The starting design was a 119-residue nanobody set against a largely helical surface of a Pseudomonadota protein, annotated as "Zn-ribbon-containing, possibly RNA-binding protein and truncated derivatives". Every structure and binding outcome described here was computed, not measured.

Target sequence: MQRRHQAIPLQQAAQESPTFSLLMGRVRESSERLQAIRSLLPAPLRAGIQPGPIEDGAWCLLVSSNAVAAKLRQLLPTLQAHLNSKGLGVASIRIKVQNR

Starting nanobody: EVQLVESGGGLVKPGGSLRLSCAASGFTISRPTMFWFRQAPGKEREFVSAITRDGELLYADSVKGRFTISRDNAKNSLYLQMNSLRAEDTAVYYCVTLIVDVDGDKIYWGQGTLVTVSS

A model of the two together, with the target as the first chain:
């Protein structure tokens, strides 16, 4: 019984807690950028990418392997241009390989 | 598949302490933001605490200074140390994570563990 895929309880909590609201803002800014570049990512890469935080203008992308990282690095100029055209620009995109 | 299993709830006197645990499986607990939420009888779920992947600790004002969130990456477990408990802390406590990928956000909730603070 998994009503847990819905964000409704988190939206209500954000309204009641300034601390939680700031945290969710940071999550949303990262998630919206990942969604904006989804169509530019070849399908095989998509499962290997998770968004990380934006810190000092640097958006971190967490990837599952060095192979995914190498392919994603080839796309970075295209991803940056696309984000800029949507008003979602970042100063840089950093790629970090998770647990491998 | 992602699973979160809380434990450590129970009956405790006001001023007492309790330590909640949450065992995670299906993901590495240090990657996503981990949360504690609670729901008092007849009320909506409310944010209690969070720990981010960078280790930043966040607390609702109502629990700040009394509750401490932590995680043990070796045991893939999340904890909530609750001190100076009050009657208003009575609630079902939930371990929660938000996993975000290119296909959207998925929120996962444990089944909850009941904490009762009563004389």
């Amino acid at each position: 019984m998994q009503r847990r895929h819905q964000a409704i309880p988190l939206q209500q909590a954000a309204q009641e807690s300034p601390t939680f609201s700031l945290l969710m803002g940071r999550v949303r800014e990262s998630s919206e950028r990942l969604q904006a570049i989804r169509s530019l990512l070849p399908a095989p890469l998509r499962a290997g990418i998770q968004p990380g935080p934006i810190e000092d203008g640097a958006w971190c992308l967490l990837v599952s392997s060095n192979a995914v990282a190498a392919k994603l690095r080839q796309l970075l100029p295209t991803l940056q241009a696309h984000l800029n055209s949507k008003g979602l620009g970042v100063a840089s995109i950093r790629i970090k390989v998770q647990n491998r | 598949e992602v699973q979160l299993v809380e434990s450590g709830g129970g009956l405790v006197k006001p001023g007492g302490s309790l330590r909640l645990s949450c065992a995670a499986s299906g993901f590495t607990i240090s990657r996503p933001t981990m949360f504690w939420f609670r729901q008092a009888p007849g009320k909506e779920r409310e944010f209690v605490s969070a720990i981010t992947r960078d280790g930043e600790l966040l607390y609702a004002d109502s629990v700040k200074g009394r509750f401490t969130i932590s995680r043990d990456n070796a045991k893939n477990s999340l904890y909530l140390q609750m001190n100076s408990l009050r009657a208003e802390d009575t609630a079902v406590y939930y371990c929660v994570t938000l996993i975000v990928d290119v296909d959207g956000d998925k929120i996962y909730w444990g089944q909850g563990t009941l904490v009762t603070v009563s004389s």

Residues are numbered sequentially along each chain, not by an antibody scheme. The nanobody used all three CDR loops and part of its framework. CDR3 ran along the target from M24 and V27 to L34 and R38, while CDR2 met target T19, L23, R26 and L62. In CDR1, R31 reached target Q98, and F35 joined framework residues F37 and F47 around target F20. Each variant was made from the running best and compared with it.

The first variant carried R31G in CDR1, a change expected to make binding far weaker. The arginine had rested against target Q98, whereas with glycine the binder could not be placed reliably. Glycine removes the side chain and loosens the backbone, and either effect may have mattered, but there were no dependable new contacts to judge from. The starting design remained the running best.

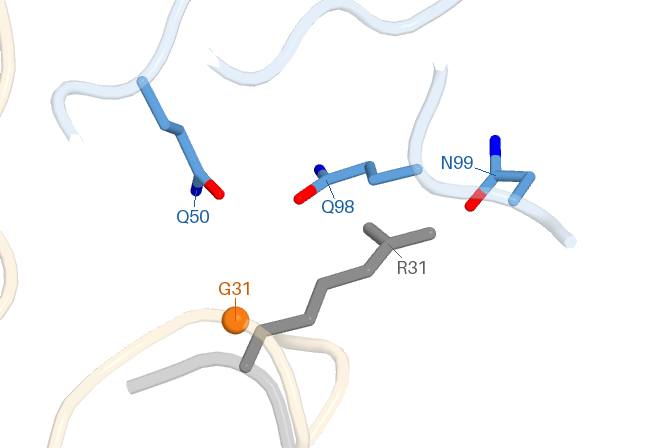
R31G near target Q50, Q98 and N99, with the old side chain in gray, the new residue in orange and the target's residues in blue. In every panel, a dashed line is a polar contact in that particular model; some don't hold up in repeat predictions, and the text doesn't count them.

D105P, in CDR3, made the binder stick more tightly in the prediction. The aspartate had formed a hydrogen bond with target S31, while the proline only grazed S31 and Q35, and the backbone of binder V102 also lost its hydrogen bond to target R38. Binder F47 gained contact with target T19, but the contacts alone hardly explained the result. Proline restricts the backbone and may have steadied a useful loop shape. D105P was carried forward.

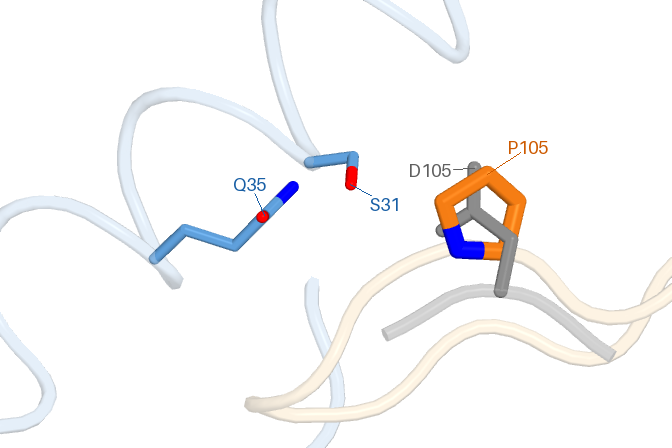
D105P beside target S31 and Q35.

E56D, in CDR2, greatly weakened predicted binding. The glutamate had made a salt bridge with target R26, and the aspartate found no lasting partner. Both carry the same charge, but aspartate is one methylene shorter, so the likely problem was reach. E56 was kept.

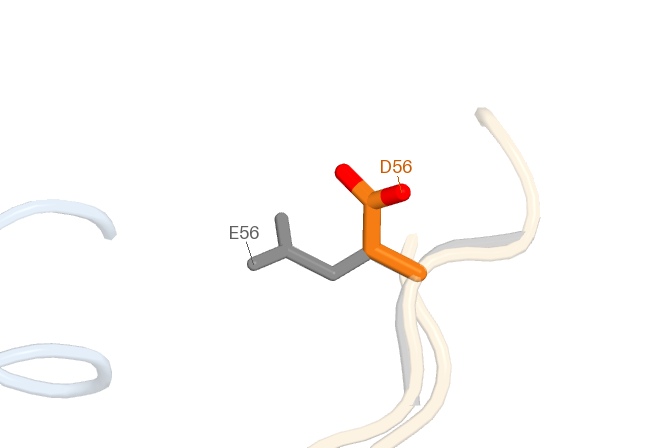
E56D, with the earlier binder superimposed on the new pose.

Adding V102F to CDR3 was predicted to make binding tighter. The valine had lain against target L34, R38 and R46, and the phenylalanine kept those neighbors while extending to L41 and I49. Leucine, isoleucine and the aliphatic stems of arginines make a good setting for an aromatic ring, which probably filled space that valine had left empty. This variant became the running best.

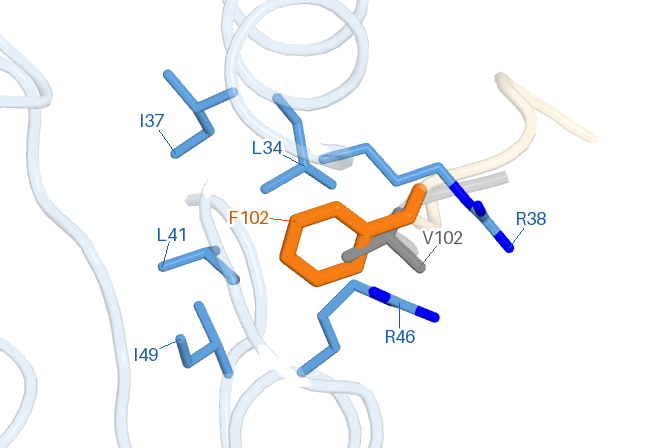
V102F among target L34, I37, R38, L41, R46 and I49.

With T28P in CDR1, the modelled binder stuck to the target about as well as before. Neither threonine nor proline engaged the target consistently, and a new contact between binder R31 and target Q50 brought no clear benefit. The position appeared to lie outside the working interface, and the change was not kept.

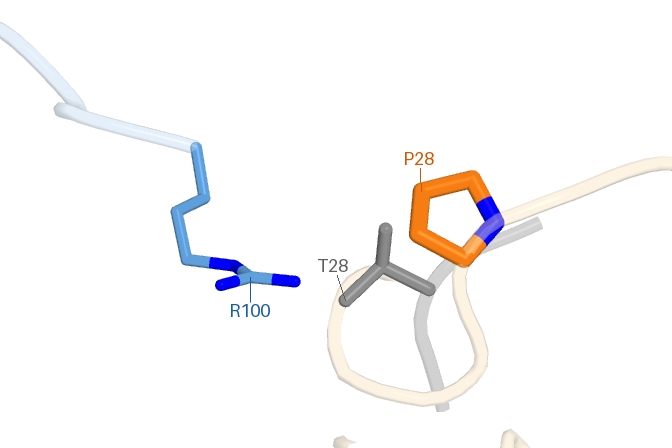
T28P, shown with target R100.

R31Y weakened computed binding. In the running best, binder R31 formed hydrogen bonds with target Q50 and Q98. The tyrosine instead leaned on target L62 and Q98, and binder R53 lost its own hydrogen bond to Q98. Taken with the glycine variant, this suggested that bulk could replace only part of what arginine offered, and that a long hydrogen-bond donor suited these glutamines better. R31 stayed.

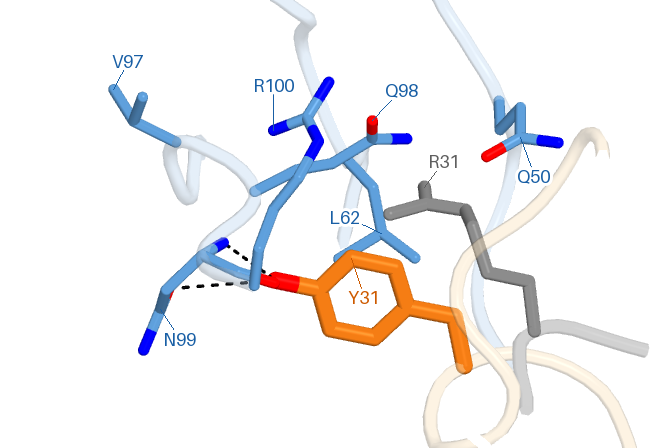
R31Y with target Q50, L62 and the stretch from V97 to R100.

Putting D103G into CDR3 was expected to make binding weaker. The aspartate formed a salt bridge with target R38 in the running best, and the glycine managed only a light touch on target Q35. Losing the charge pair was the simplest explanation, though added loop flexibility could have contributed. The change was dropped.

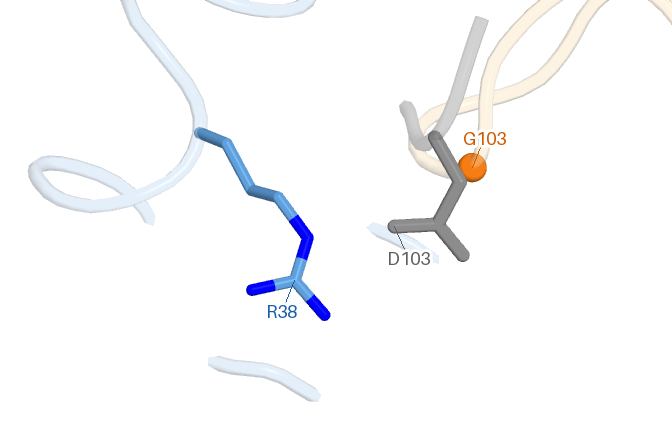
D103G next to target R38.

T52R, in CDR2, left the binder with a looser predicted hold on the target. The threonine had just brushed target L23. The arginine made fuller contact there, but it brought a positive charge close to target R26, and the hydrogen bond from binder R53 to target Q98 disappeared. Repulsion and the lost bond plausibly outweighed the extra packing, and T52 was retained.

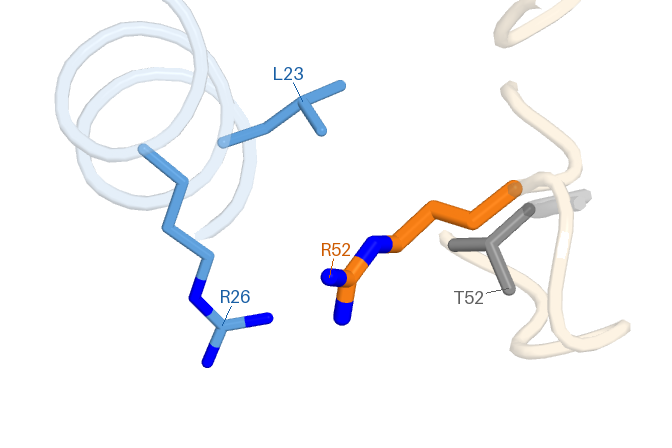
T52R beside target L23 and R26.

D103R reduced the modelled affinity. Where the aspartate had paired with target R38, the new arginine set one positive charge beside another. Since both removing and reversing the charge had fared worse, the acid itself appeared to be what this position contributed. The running best was unchanged.

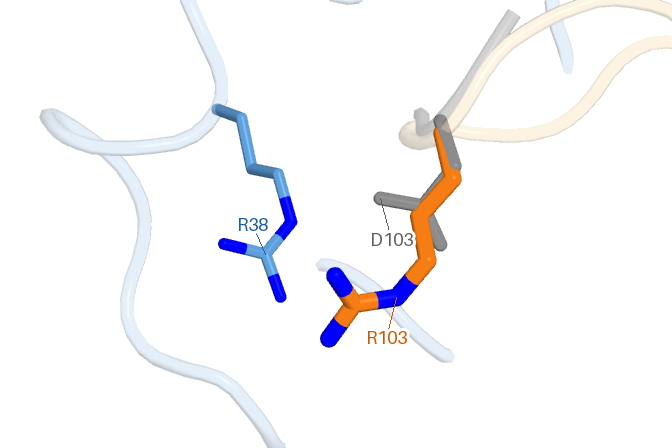
D103R next to target R38.

Adding F35P in CDR1 and I107F in CDR3 together was predicted to make binding tighter. Binder I107 had touched target L10, and the phenylalanine spanned L10, F20 and M24. At binder position 35, the proline gave up the old ring's contacts with target F20 and L23, while binder T33 came into contact with L23. In effect, one aromatic ring left target F20 and another arrived from a different loop, perhaps covering this hydrophobic face better. Neither change was tried alone, so the gain belonged to the pair, and both were carried forward.

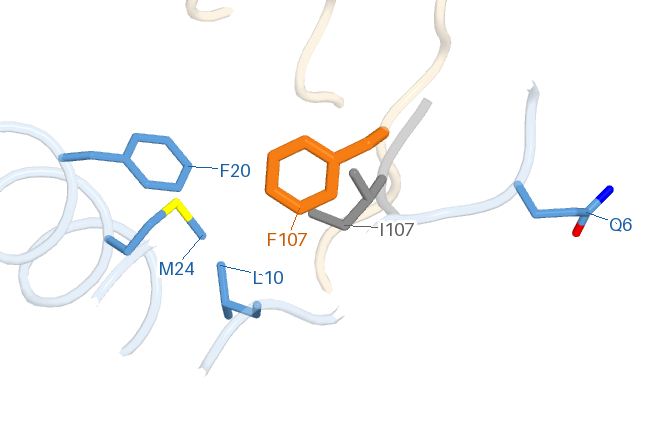
I107F with target Q6, L10, F20 and M24.

The CDR2 pair A50I and R53T made the binder stick less tightly in the model. Binder A50 had only skimmed target L23, and the isoleucine pressed against both F20 and L23. The threonine at 53 kept the contact with target L62 but lacked the arginine's hydrogen bond to Q98. Elsewhere, binder T33 lost target L23 and binder I29 gained target Q50. The missing bond or crowding around L23 could have been responsible, but the two changes could not be separated. Neither was kept.

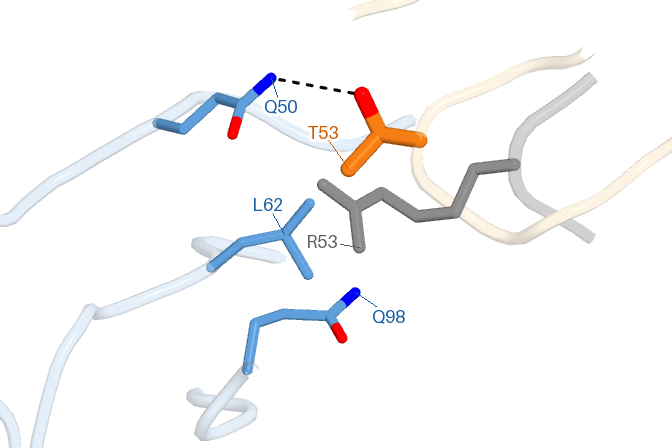
R53T near target Q50, L62 and Q98.

Y59S, also in CDR2, had essentially no effect on predicted binding. This position made a hydrogen bond to target T19 through its backbone, and serine preserved it, which probably explained why the ring was dispensable. Binder I29 again picked up target Q50, without evident benefit. The running best kept its tyrosine.

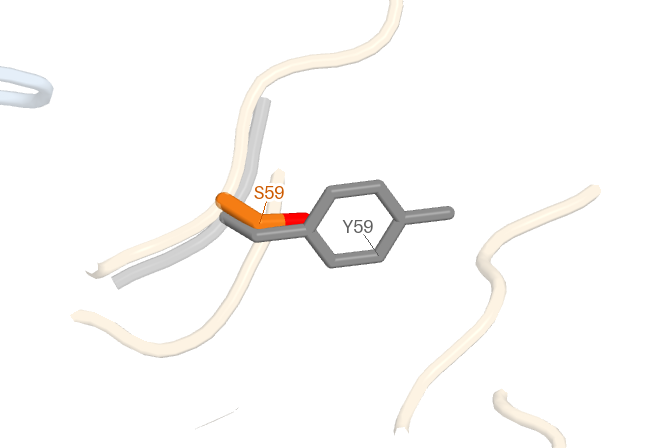
Y59S, with no target residue near enough to be drawn.

Introducing G104Y into CDR3 was expected to make binding much weaker. The glycine had lightly touched target S31 and Q35, and the tyrosine settled against Q35. The backbone of binder D103 also gained a hydrogen bond to Q35, and binder P105 sat more firmly on target V27 and S31. These added contacts did not explain the loss. One possibility was that the turn needed a backbone geometry that glycine adopts easily and tyrosine does not. G104 stayed.

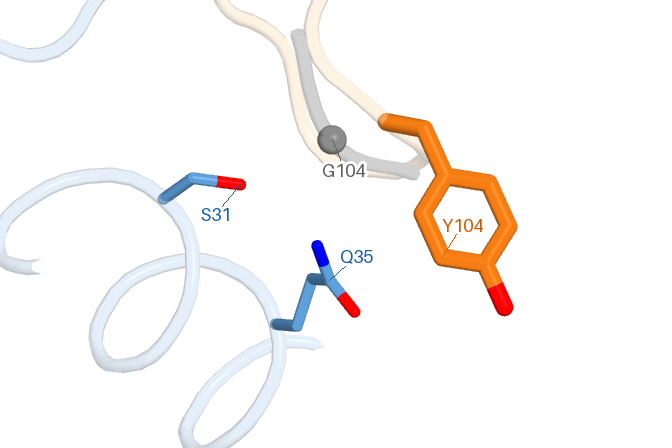
G104Y beside target S31 and Q35.

F102V, which restored the starting residue, made the binder hold the target less tightly in the prediction. The valine still met target L34, R38 and R46 but fell short of L41 and I49. This mirrored the earlier result at the position and supported the idea that the ring's reach mattered, even with F35P and I107F in place. F102 was retained.

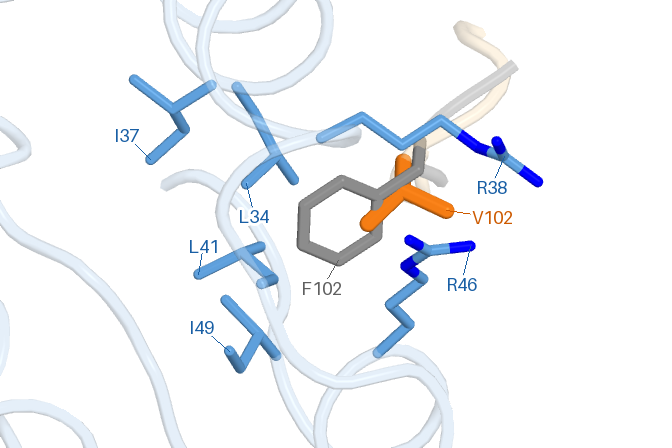
F102V among target L34, I37, R38, L41, R46 and I49.

L58R in CDR2, combined with F107L in CDR3, sharply weakened computed binding. Binder L58 had covered target T19 and L23, whereas the arginine held no consistent contact. The leucine at 107 kept target F20 but lost L10 and M24. The whole binder also shifted, so that its E56 no longer paired with target R26 and its R31 replaced R53 against target L62. A charge placed at a hydrophobic patch and a smaller side chain at 107 could each have unsettled the interface, and their shares were unknown. Both changes were dropped.

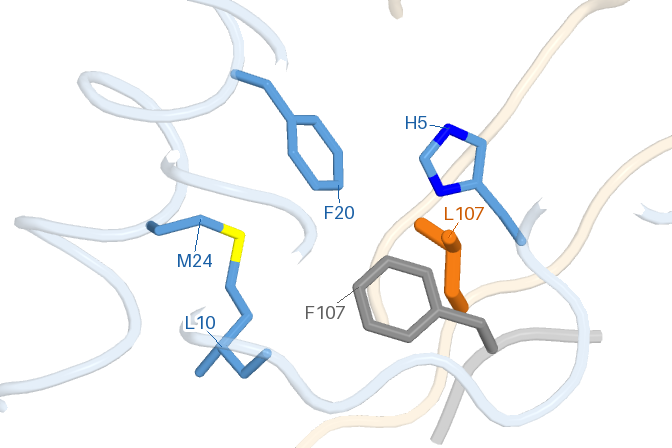
F107L with target H5, L10, F20 and M24.

Adding P105S to the binder was predicted to make binding weaker. The proline had made glancing contact with target V27 and S31, and the serine only with S31, a difference that seemed too small to account for the result. Proline had now fared better than both aspartate and serine here, consistent with a role in shaping CDR3. P105 was kept.

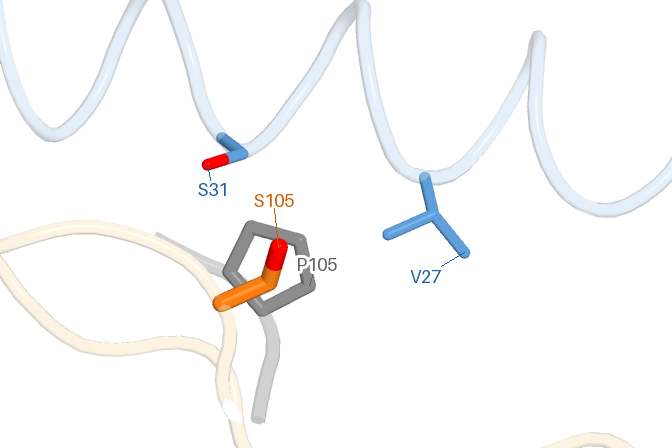
P105S beside target V27 and S31.

The best design overall carried F35P, V102F, D105P and I107F. Its predicted binding was far better than that of the starting design, although its modelled interface was only moderately certain.

Final nanobody: EVQLVESGGGLVKPGGSLRLSCAASGFTISRPTMPWFRQAPGKEREFVSAITRDGELLYADSVKGRFTISRDNAKNSLYLQMNSLRAEDTAVYYCVTLIVDFDGPKFYWGQGTLVTVSS

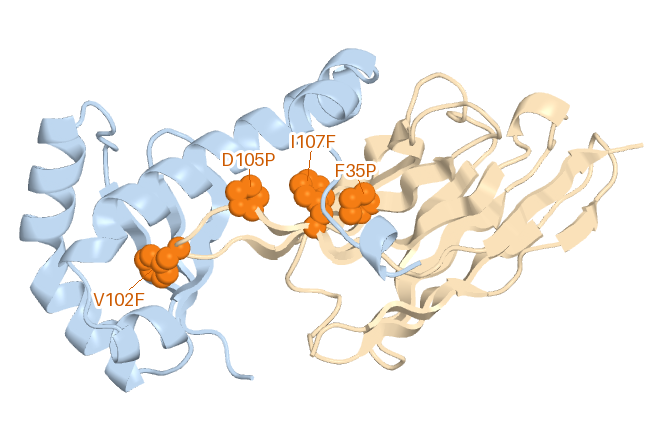
The final complex, with the target in pale blue, the binder in pale orange and the side chains that differ from the start as orange spheres.

The predictions favored a binder that covered two hydrophobic areas of this target. One, lined by target L34, L41 and I49 and flanked by R38 and R46, preferred phenylalanine to valine at binder position 102. The other ran across target L10, F20, L23, M24 and V27, and was covered by binder F37, F47, L58, L98 and F107. The support for an aromatic ring at 107, proline at 35 and leucine at 58 came only from paired changes, and positions 37, 47 and 98 were never varied.

Around those areas, the predictions favored acids facing the target's arginines: a glutamate at binder position 56, long enough to reach R26, and an aspartate at 103 for R38. They also favored arginine at binder position 31, and less certainly at 53, near the target's C-terminal residues, along with glycine at 104 and proline at 105 in CDR3. Binder positions 28 and 59 tolerated the changes tried. The things to avoid were positive charge beside target R26 or R38, shorter side chains at binder positions 31, 56 and 102, and bulk at 104, even when it added contacts.